# Substitutions in a minibinder against a hemerythrin HHE domain protein

The target is a hemerythrin HHE cation binding domain protein from Pseudomonadota. Its binding site is mostly helical, mixing small nonpolar side chains with many acidic ones.

Target sequence: MTKTALKPDMQHGEDAITLLTEDHKKVKKLFADFAKLAKGDGSDKAKAEVVRQICMELTIHAQAEEEIFYPAVRAAIKDDDLMDEADVEHAGAKNLIAQLEAMTPAHDHYDATVTVLGESIDHHVKEEEEKMFPKAKKAKVDTATLGAALTQRKHELQAERGEAEPPVKARKAKSR

Starting sequence of the 64-residue binder: SEGDARMYLLKNYTWNQNGGNEELNQQFEDAIEELKKKGLSDEELLEEAYKVFLRLVMKYRRQQ

Predicted complex (target, then binder):
């Protein structure tokens, strides 16, 4: 009886497609938050914080996809045009993220750069969810195993970005 | 304008992604000029311009 293999996967977390789709929803909300700030004369500080979160989430998401998800899907679905399109969209997004990380909200092109990034992500997400993910499911990609790998890799990448300063906790541990 | 900045950003991407292919860059400029004649909202123009960018970069890749 080999039909019980699903139980460990459900106990250890989400599969890759569920996890990536949740990332997409989080990023879509962040772009909506930015649009509200831009329309409602939100402070430069508030805008910069939302953009920081957008850039962080997209950078971690794209890197984990490129290292773990895309290689497995490309091997399985045999659709080079679709995967090459995803690569083009990732490269464009990384270029915009790099520009935003070098800007402040006072820059003349700040809002335009966020908006172009938002359109590129909206298109990319639709292509993944409407074309790539269904093809990966049909090809029987092991999304449970990939989901575990994605979860671990994202934690590592999050920790790397959070290590820009010495841990405050280590300093506090020496106080009396 | 912000609309002009958006189009400049997409033009720059098209150039970077197609190895400086002058013919494809001219096709991008021509397509944007035609889109601007359609009375689209700023949001609609961006959506259509992004599709032009992507189509032309993919066309370049297929020719390689």
């Amino acid at each position: 009886m080999t039909k019980t293999a699903l139980k460990p996967d459900m106990q250890h977390g989400e599969d890759a497609i569920t996890l990536l789709t949740e990332d997409h929803k989080k990023v879509k909300k962040l772009f909506a938050d930015f649009a509200k700030l831009a329309k409602g004369d939100g402070s430069d500080k508030a805008k910069a914080e939302v953009v920081r979160q957008i850039c962080m989430e997209l950078t971690i998401h794209a890197q984990a996809e490129e290292e773990i998800f895309y290689p497995a899907v490309r091997a399985a679905i045999k659709d080079d045009d679709l995967m090459d399109e995803a690569d083009v969209e990732h490269a464009g997004a990384k270029n915009l993220i790099a520009q935003l990380e070098a800007m402040t909200p006072a820059h003349d092109h700040y809002d335009a750069t966020v908006t172009v990034l938002g359109e590129s992500i909206d298109h990319h997400v639709k292509e993944e969810e409407e074309k790539m993910f269904p093809k990966a499911k049909k090809a029987k990609v092991d999304t449970a195993t990939l989901g575990a790998a994605l979860t671990q890799r994202k934690h590592e990448l999050q920790a790397e970005r959070g290590e820009a300063e010495p841990p405050v906790k280590a300093r506090k541990a020496k106080s009396r | 304008s912000e609309g002009d900045a958006r189009m400049y950003l997409l033009k720059n991407y098209t150039w970077n992604q197609n190895g400086g292919n002058e013919e494809l860059n001219q096709q991008f400029e021509d397509a944007i000029e035609e889109l601007k004649k359609k009375g689209l909202s700023d949001e609609e123009l961006l959506e259509e311009a992004y599709k032009v960018f992507l189509r032309l970069v993919m066309k370049y890749r297929r020719q390689q």

All structures and binding effects here are computed, and none was measured.

The binder's first helix lies against target residues including Leu96, Ala112 and Val116. Its third helix runs from the target's Glu119 past Val88 to Asp81. Each trial makes one substitution in the parent sequence, meaning the best design so far.

## Trial 1: Leu54 to Asn

The Leu54 to Asn variant is predicted to bind far more weakly than the parent sequence. Leu54, in the binder's third helix, rests against the target's Glu85 and Glu89, whose side chains offer nonpolar carbons beneath their charged tips. With the small, polar Asn, the binder cannot be placed reliably, so there are no new contacts to interpret. Leu54 stays.

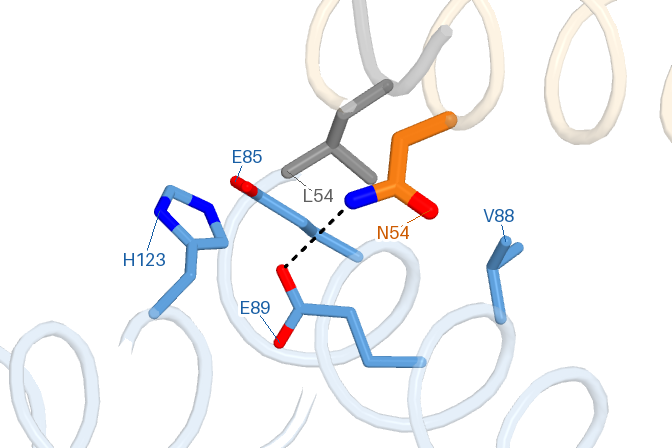
Binder Leu54 (gray) to Asn (orange), with target Glu85, Val88, Glu89 and His123 in blue. Each close-up shows one of several predicted models, with close polar atoms joined by dashes; only those that persist from model to model count as bonds in the text.

## Trial 2: Val57 to Asn

The Val57 to Asn substitution sharply reduces predicted affinity. Val57, about a turn beyond Leu54, makes a hydrophobic contact with the target's Val88. An amide is probably a poor partner for that surface, though no dependable bound structure emerges to confirm this. Val57 is retained.

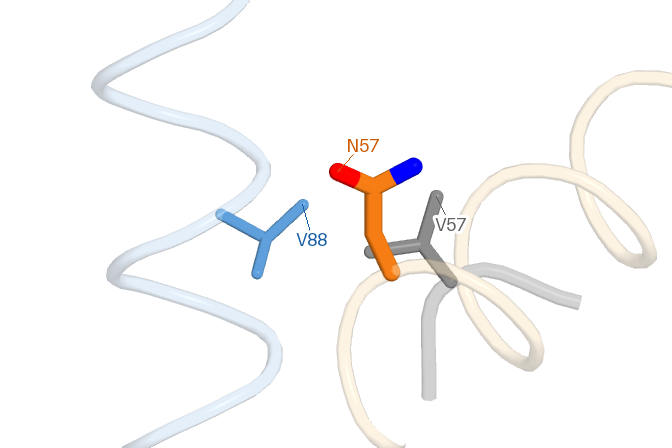
Binder Val57 to Asn, with target Val88.

## Trial 3: Leu9 to Val

For Leu9 to Val, the model gives improved binding. Leu9, in the first helix, touches the target's Ala112, Thr113 and Val116. Val keeps these partners and adds His109 in a target loop. Nearby, binder Ala5 loses His109, while binder Arg6 and Leu10 lose Val116. The compact, beta-branched side chain may let the helix settle differently. Val9 enters the parent sequence.

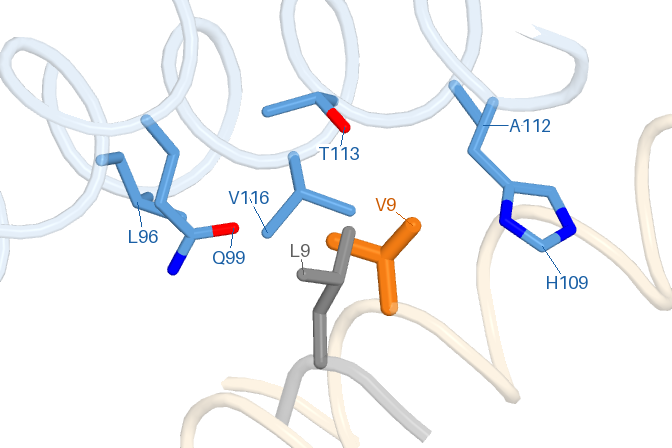
Binder Leu9 to Val, with target residues including His109, Ala112, Thr113 and Val116.

## Trial 4: Arg61 to Met

The Arg61 to Met variant is expected to bind on par with the parent sequence. Near the end of the third helix, either side chain leans on the target's Val88. This suggests that Arg makes the contact through its carbon chain and that its charge adds little. Arg61 stays.

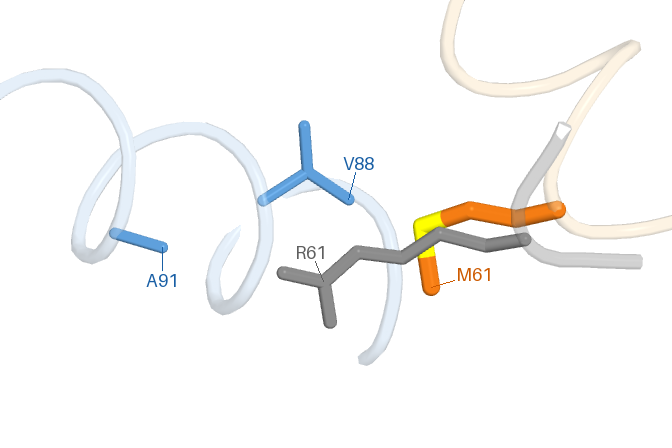
Binder Arg61 to Met, with target Val88 and Ala91.

## Trial 5: Leu46 to Met

The Leu46 to Met substitution greatly lowers computed affinity. From the third helix, Leu46 fits against the target's Thr115, Val116 and Glu119, whereas Met reaches only Glu119. Both are hydrophobic, so shape is the likely difference: forked Leu covers a patch that linear Met does not. Leu46 is kept.

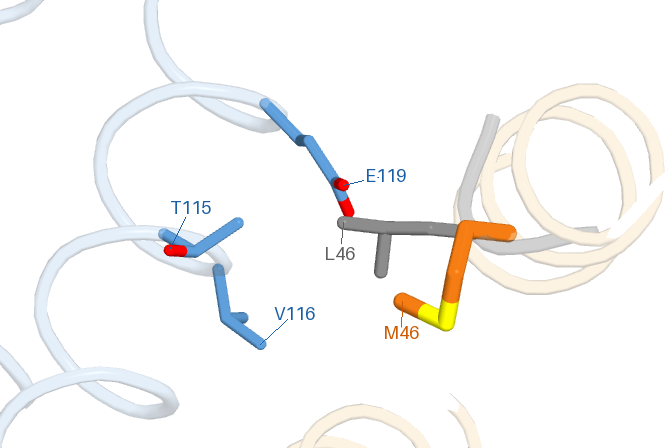
Binder Leu46 to Met, with target Thr115, Val116 and Glu119.

## Trial 6: Arg61 to Asn

Modelled binding is essentially unaltered by Arg61 to Asn. The shorter Asn only grazes the target's Val88, on which Arg rests. Taken with the Met result, this implies that position 61 contributes little through either charge or packing. The parent sequence is unchanged.

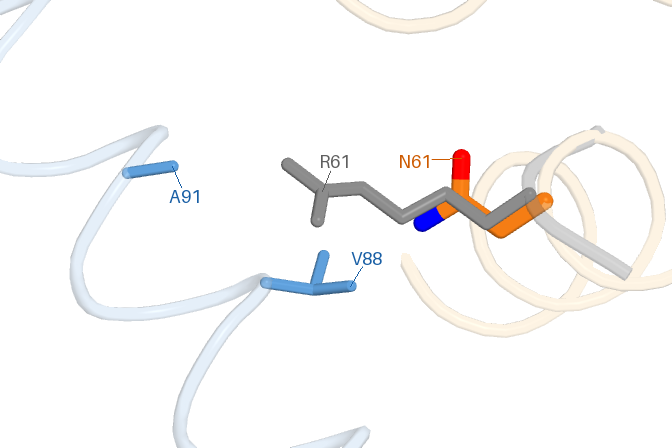
Binder Arg61 to Asn, with target Val88 and Ala91.

## Trial 7: Leu54 to Val

The Leu54 to Val variant is predicted to bind more weakly than the parent sequence. Leu54 now contacts the target's Glu85, Val88 and Glu89. Val retains only Glu85, and binder Tyr50 loses its hydrogen bond to Glu89. Although nonpolar, Val appears too short to span this surface, and it is not adopted.

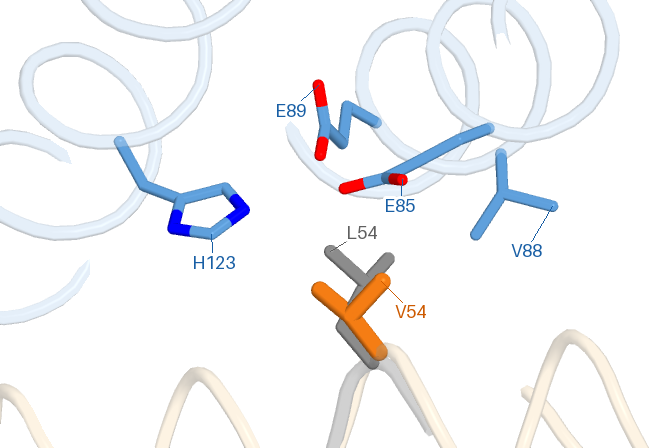
Binder Leu54 to Val, with target Glu85, Val88, Glu89 and His123.

## Trial 8: Val9 to Ile

The Val9 to Ile substitution is about neutral for predicted affinity. Ile holds the target's Ala112, Thr113 and Val116 but gives up His109. Binder Arg6 and Leu10 regain Val116, and binder Tyr13 trades the target's Leu96 for Asn95. Since Ile matches Val, their shared beta branch may matter more than touching His109. Val9 remains.

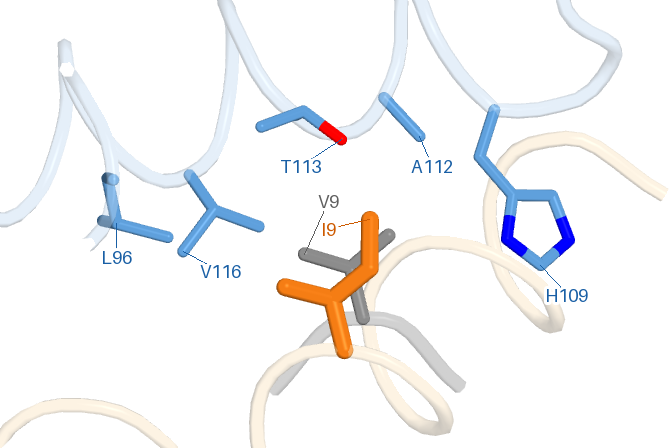
Binder Val9 to Ile, with target Leu96, His109, Ala112, Thr113 and Val116.

## Trial 9: Leu54 to Lys

For Leu54 to Lys, the model indicates impaired binding. Lys forms salt bridges with the target's Glu85 and Glu89, but of Leu's packing contacts it preserves only Glu85. The binder also loses the Tyr50 hydrogen bond and the contacts of Val57 with target Val88 and Met58 with target Asp84. Charge pairing apparently fails to repay the poorer fit, so Leu54 stays.

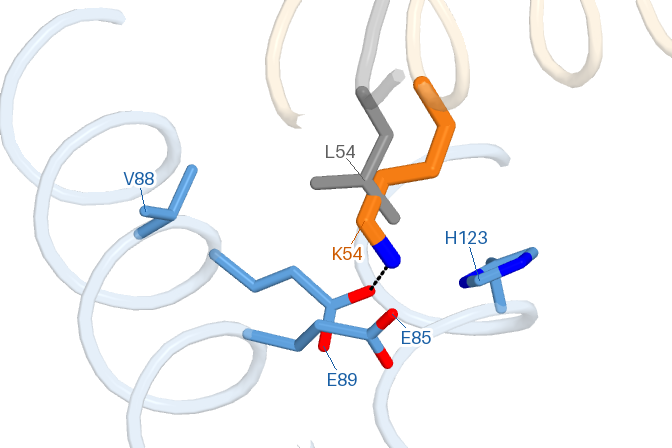
Binder Leu54 to Lys, with target Glu85, Val88, Glu89 and His123.

## Trial 10: Leu54 to Tyr

The Leu54 to Tyr variant is expected to bind far more weakly than the parent sequence. Tyr hydrogen-bonds to the target's Glu85 and lies against Glu89 and His123, but leaves Val88. Binder Tyr50, Val57 and Met58 lose the same contacts as with Lys. The ring may be too bulky for the helix to sit closely. Leu54 is retained.

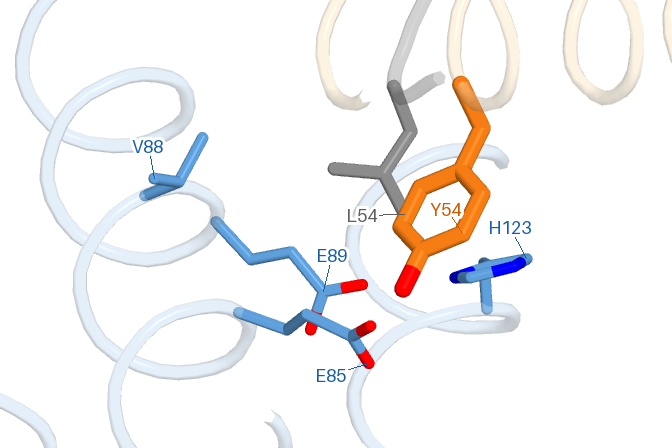
Binder Leu54 to Tyr, with target Glu85, Val88, Glu89 and His123.

## Trial 11: Glu47 to Arg

The Glu47 to Arg substitution has little effect on computed affinity. Glu47, in the third helix, puts a negative charge beside the target's Glu119. Arg removes that mismatch and maintains contact, but forms no salt bridge. Water may screen the original repulsion enough that relieving it gains little. Glu47 stays.

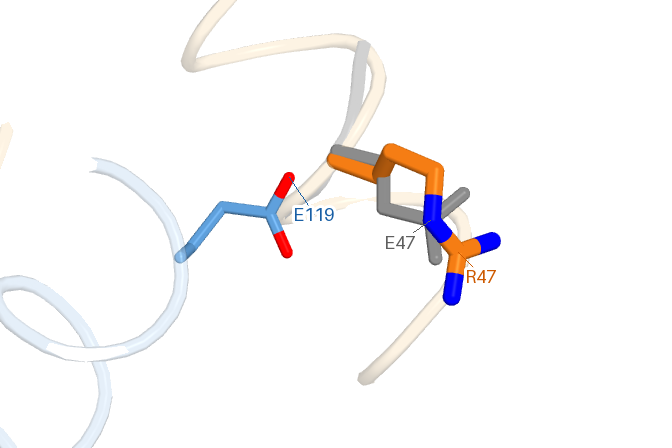
Binder Glu47 to Arg, with target Glu119.

## Trial 12: Tyr8 to Thr

The model shows roughly unchanged binding for Tyr8 to Thr. At this first-helix position, both residues touch the target's His109, so the contact does not seem to require an aromatic ring. The parent sequence keeps Tyr8.

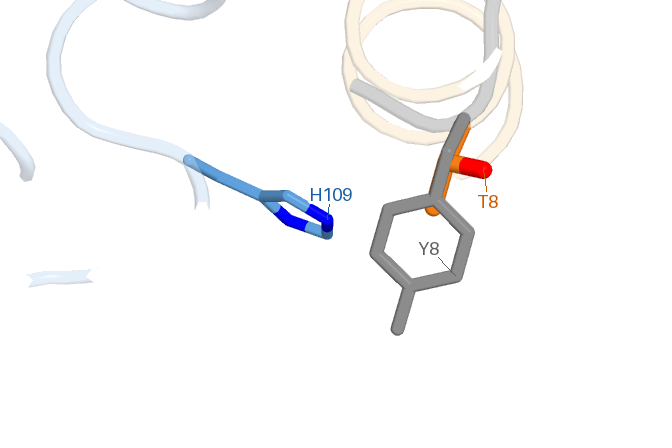
Binder Tyr8 to Thr, with target His109.

## Trial 13: Glu2 to Tyr

The Glu2 to Tyr variant is predicted to show weaker binding than the parent sequence. At the start of the first helix, Glu2 hydrogen-bonds to the backbone of the target's Ala112. Tyr instead lies across Asp111, Ala112 and Thr115 and hydrogen-bonds to Thr115. The backbone bond may be worth more, but the contacts alone do not explain the decline. Glu2 is kept.

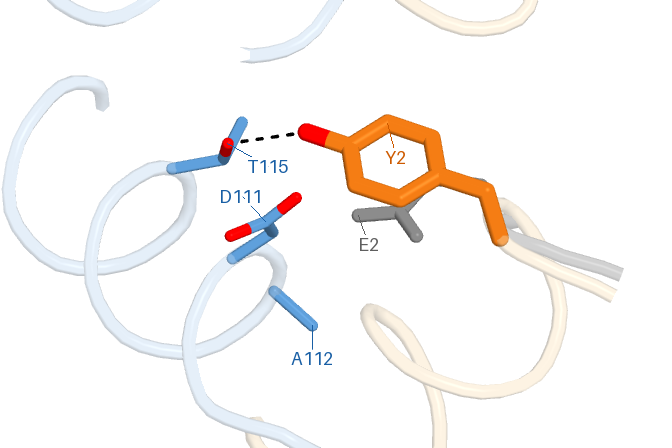
Binder Glu2 to Tyr, with target Asp111, Ala112 and Thr115.

## Trial 14: Asn18 to Ile

The Asn18 to Ile substitution enhances predicted affinity. Neither residue makes lasting contact with the target from this first-helix position, so the interface offers no explanation. Ile generally suits a helix better than Asn and might stabilize the binder's own fold. Ile18 joins Val9 in the parent sequence.

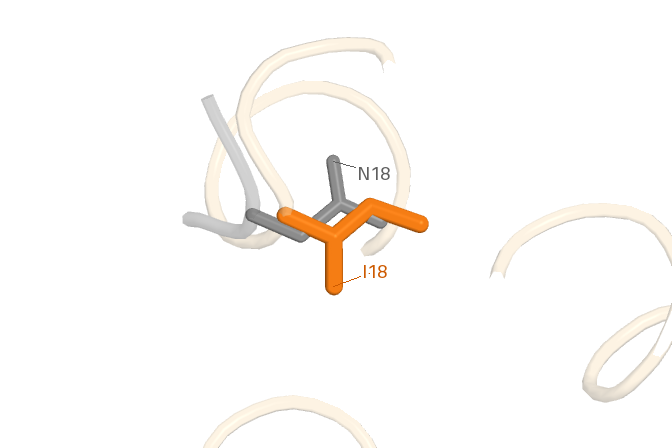
Binder Asn18 to Ile, with no target residue near enough to show.

## Trial 15: Leu54 to Gln

For Leu54 to Gln, modelled binding is about the same. Gln only brushes the target's Glu85, Val88, Glu89 and His123. The binder's Tyr50 hydrogen bond disappears, as do the contacts of Leu46 with target Val116 and Val57 with target Val88.

The contacts do not explain this tolerance, and they caution against blaming the earlier declines on the Tyr50 bond alone. Perhaps an uncharged side chain of roughly Leu's size is enough, with Asn and Val too short, Lys too long and Tyr too large. Leu54 stays.

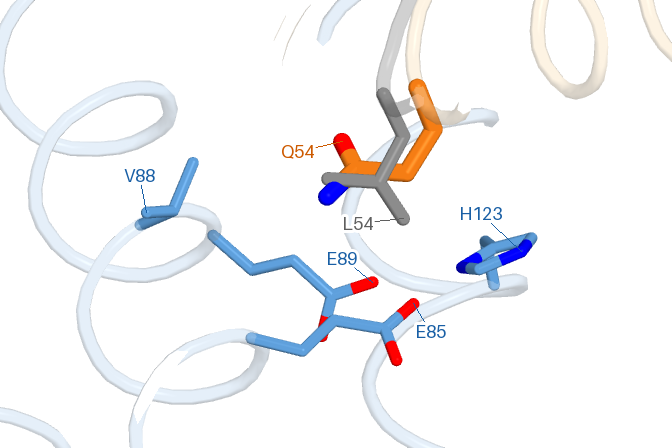
Binder Leu54 to Gln, with target Glu85, Val88, Glu89 and His123.

## Trial 16: Tyr13 to Leu

The Tyr13 to Leu variant is predicted to bind more strongly than the parent sequence. Tyr13, in the first helix, covers the target's Gly92, Asn95 and Leu96 and hydrogen-bonds to the Gly92 backbone. Leu covers the same residues without that bond.

Binder Glu2, Tyr50 and Leu54 gain packing against target Ala112, Glu89 and His123, respectively, while binder Val9 loses His109. The smaller side chain may allow both helices to seat more snugly. Leu13 is carried forward.

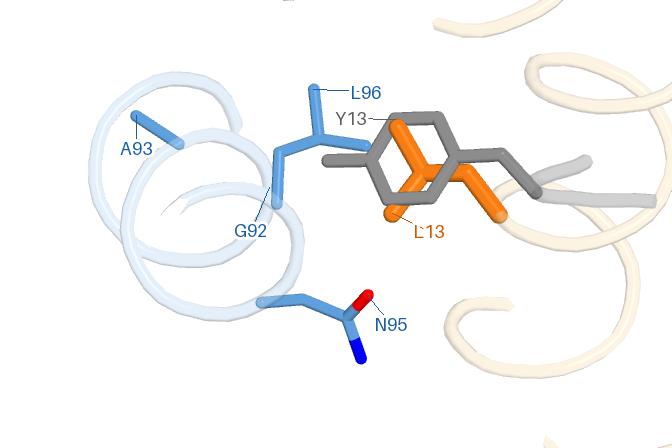
Binder Tyr13 to Leu, with target Gly92, Ala93, Asn95 and Leu96.

## What the predictions favor

The best design combines Leu9 to Val, Tyr13 to Leu and Asn18 to Ile. Its predicted binding is far better than the starting design's, and its interface is modelled with confidence.

Final sequence: SEGDARMYVLKNLTWNQIGGNEELNQQFEDAIEELKKKGLSDEELLEEAYKVFLRLVMKYRRQQ

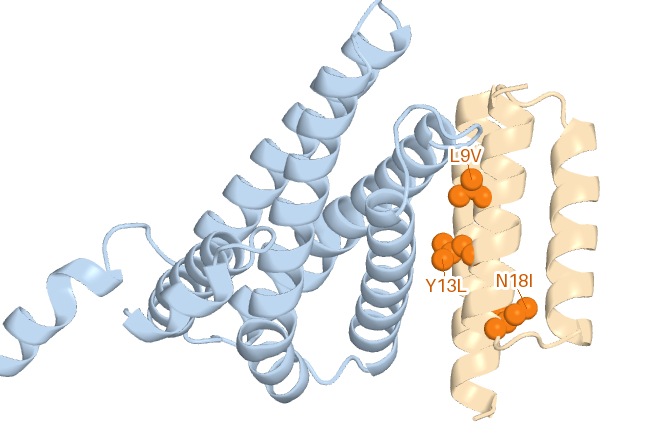
The final complex, with the target pale blue, the binder pale orange and side chains that differ from the start as orange spheres.

Although the site is acidic, the predictions favor well-fitted nonpolar side chains over added positive charge. In the binder's first helix, they favor beta-branched Val or Ile at position 9, against target Ala112, Thr113 and Val116, and Leu at 13, over target Gly92 and Leu96. Away from the interface, Ile is preferred to Asn at 18.

In the third helix, they favor Leu46 against target Thr115, Val116 and Glu119, with Leu54 and Val57 around target Val88. Gln is tolerated at 54. Binder Tyr50 hydrogen-bonds to target Glu89, Met58 adds packing and Arg62 pairs with target Asp81, though these positions were not varied. Binder positions 8, 47 and 61 accept the alternatives tried.

The choices to avoid are Met at 46, Asn at 57, Tyr at 2, and short, bulky or positively charged residues at 54, even when they offer a new hydrogen bond or salt bridge.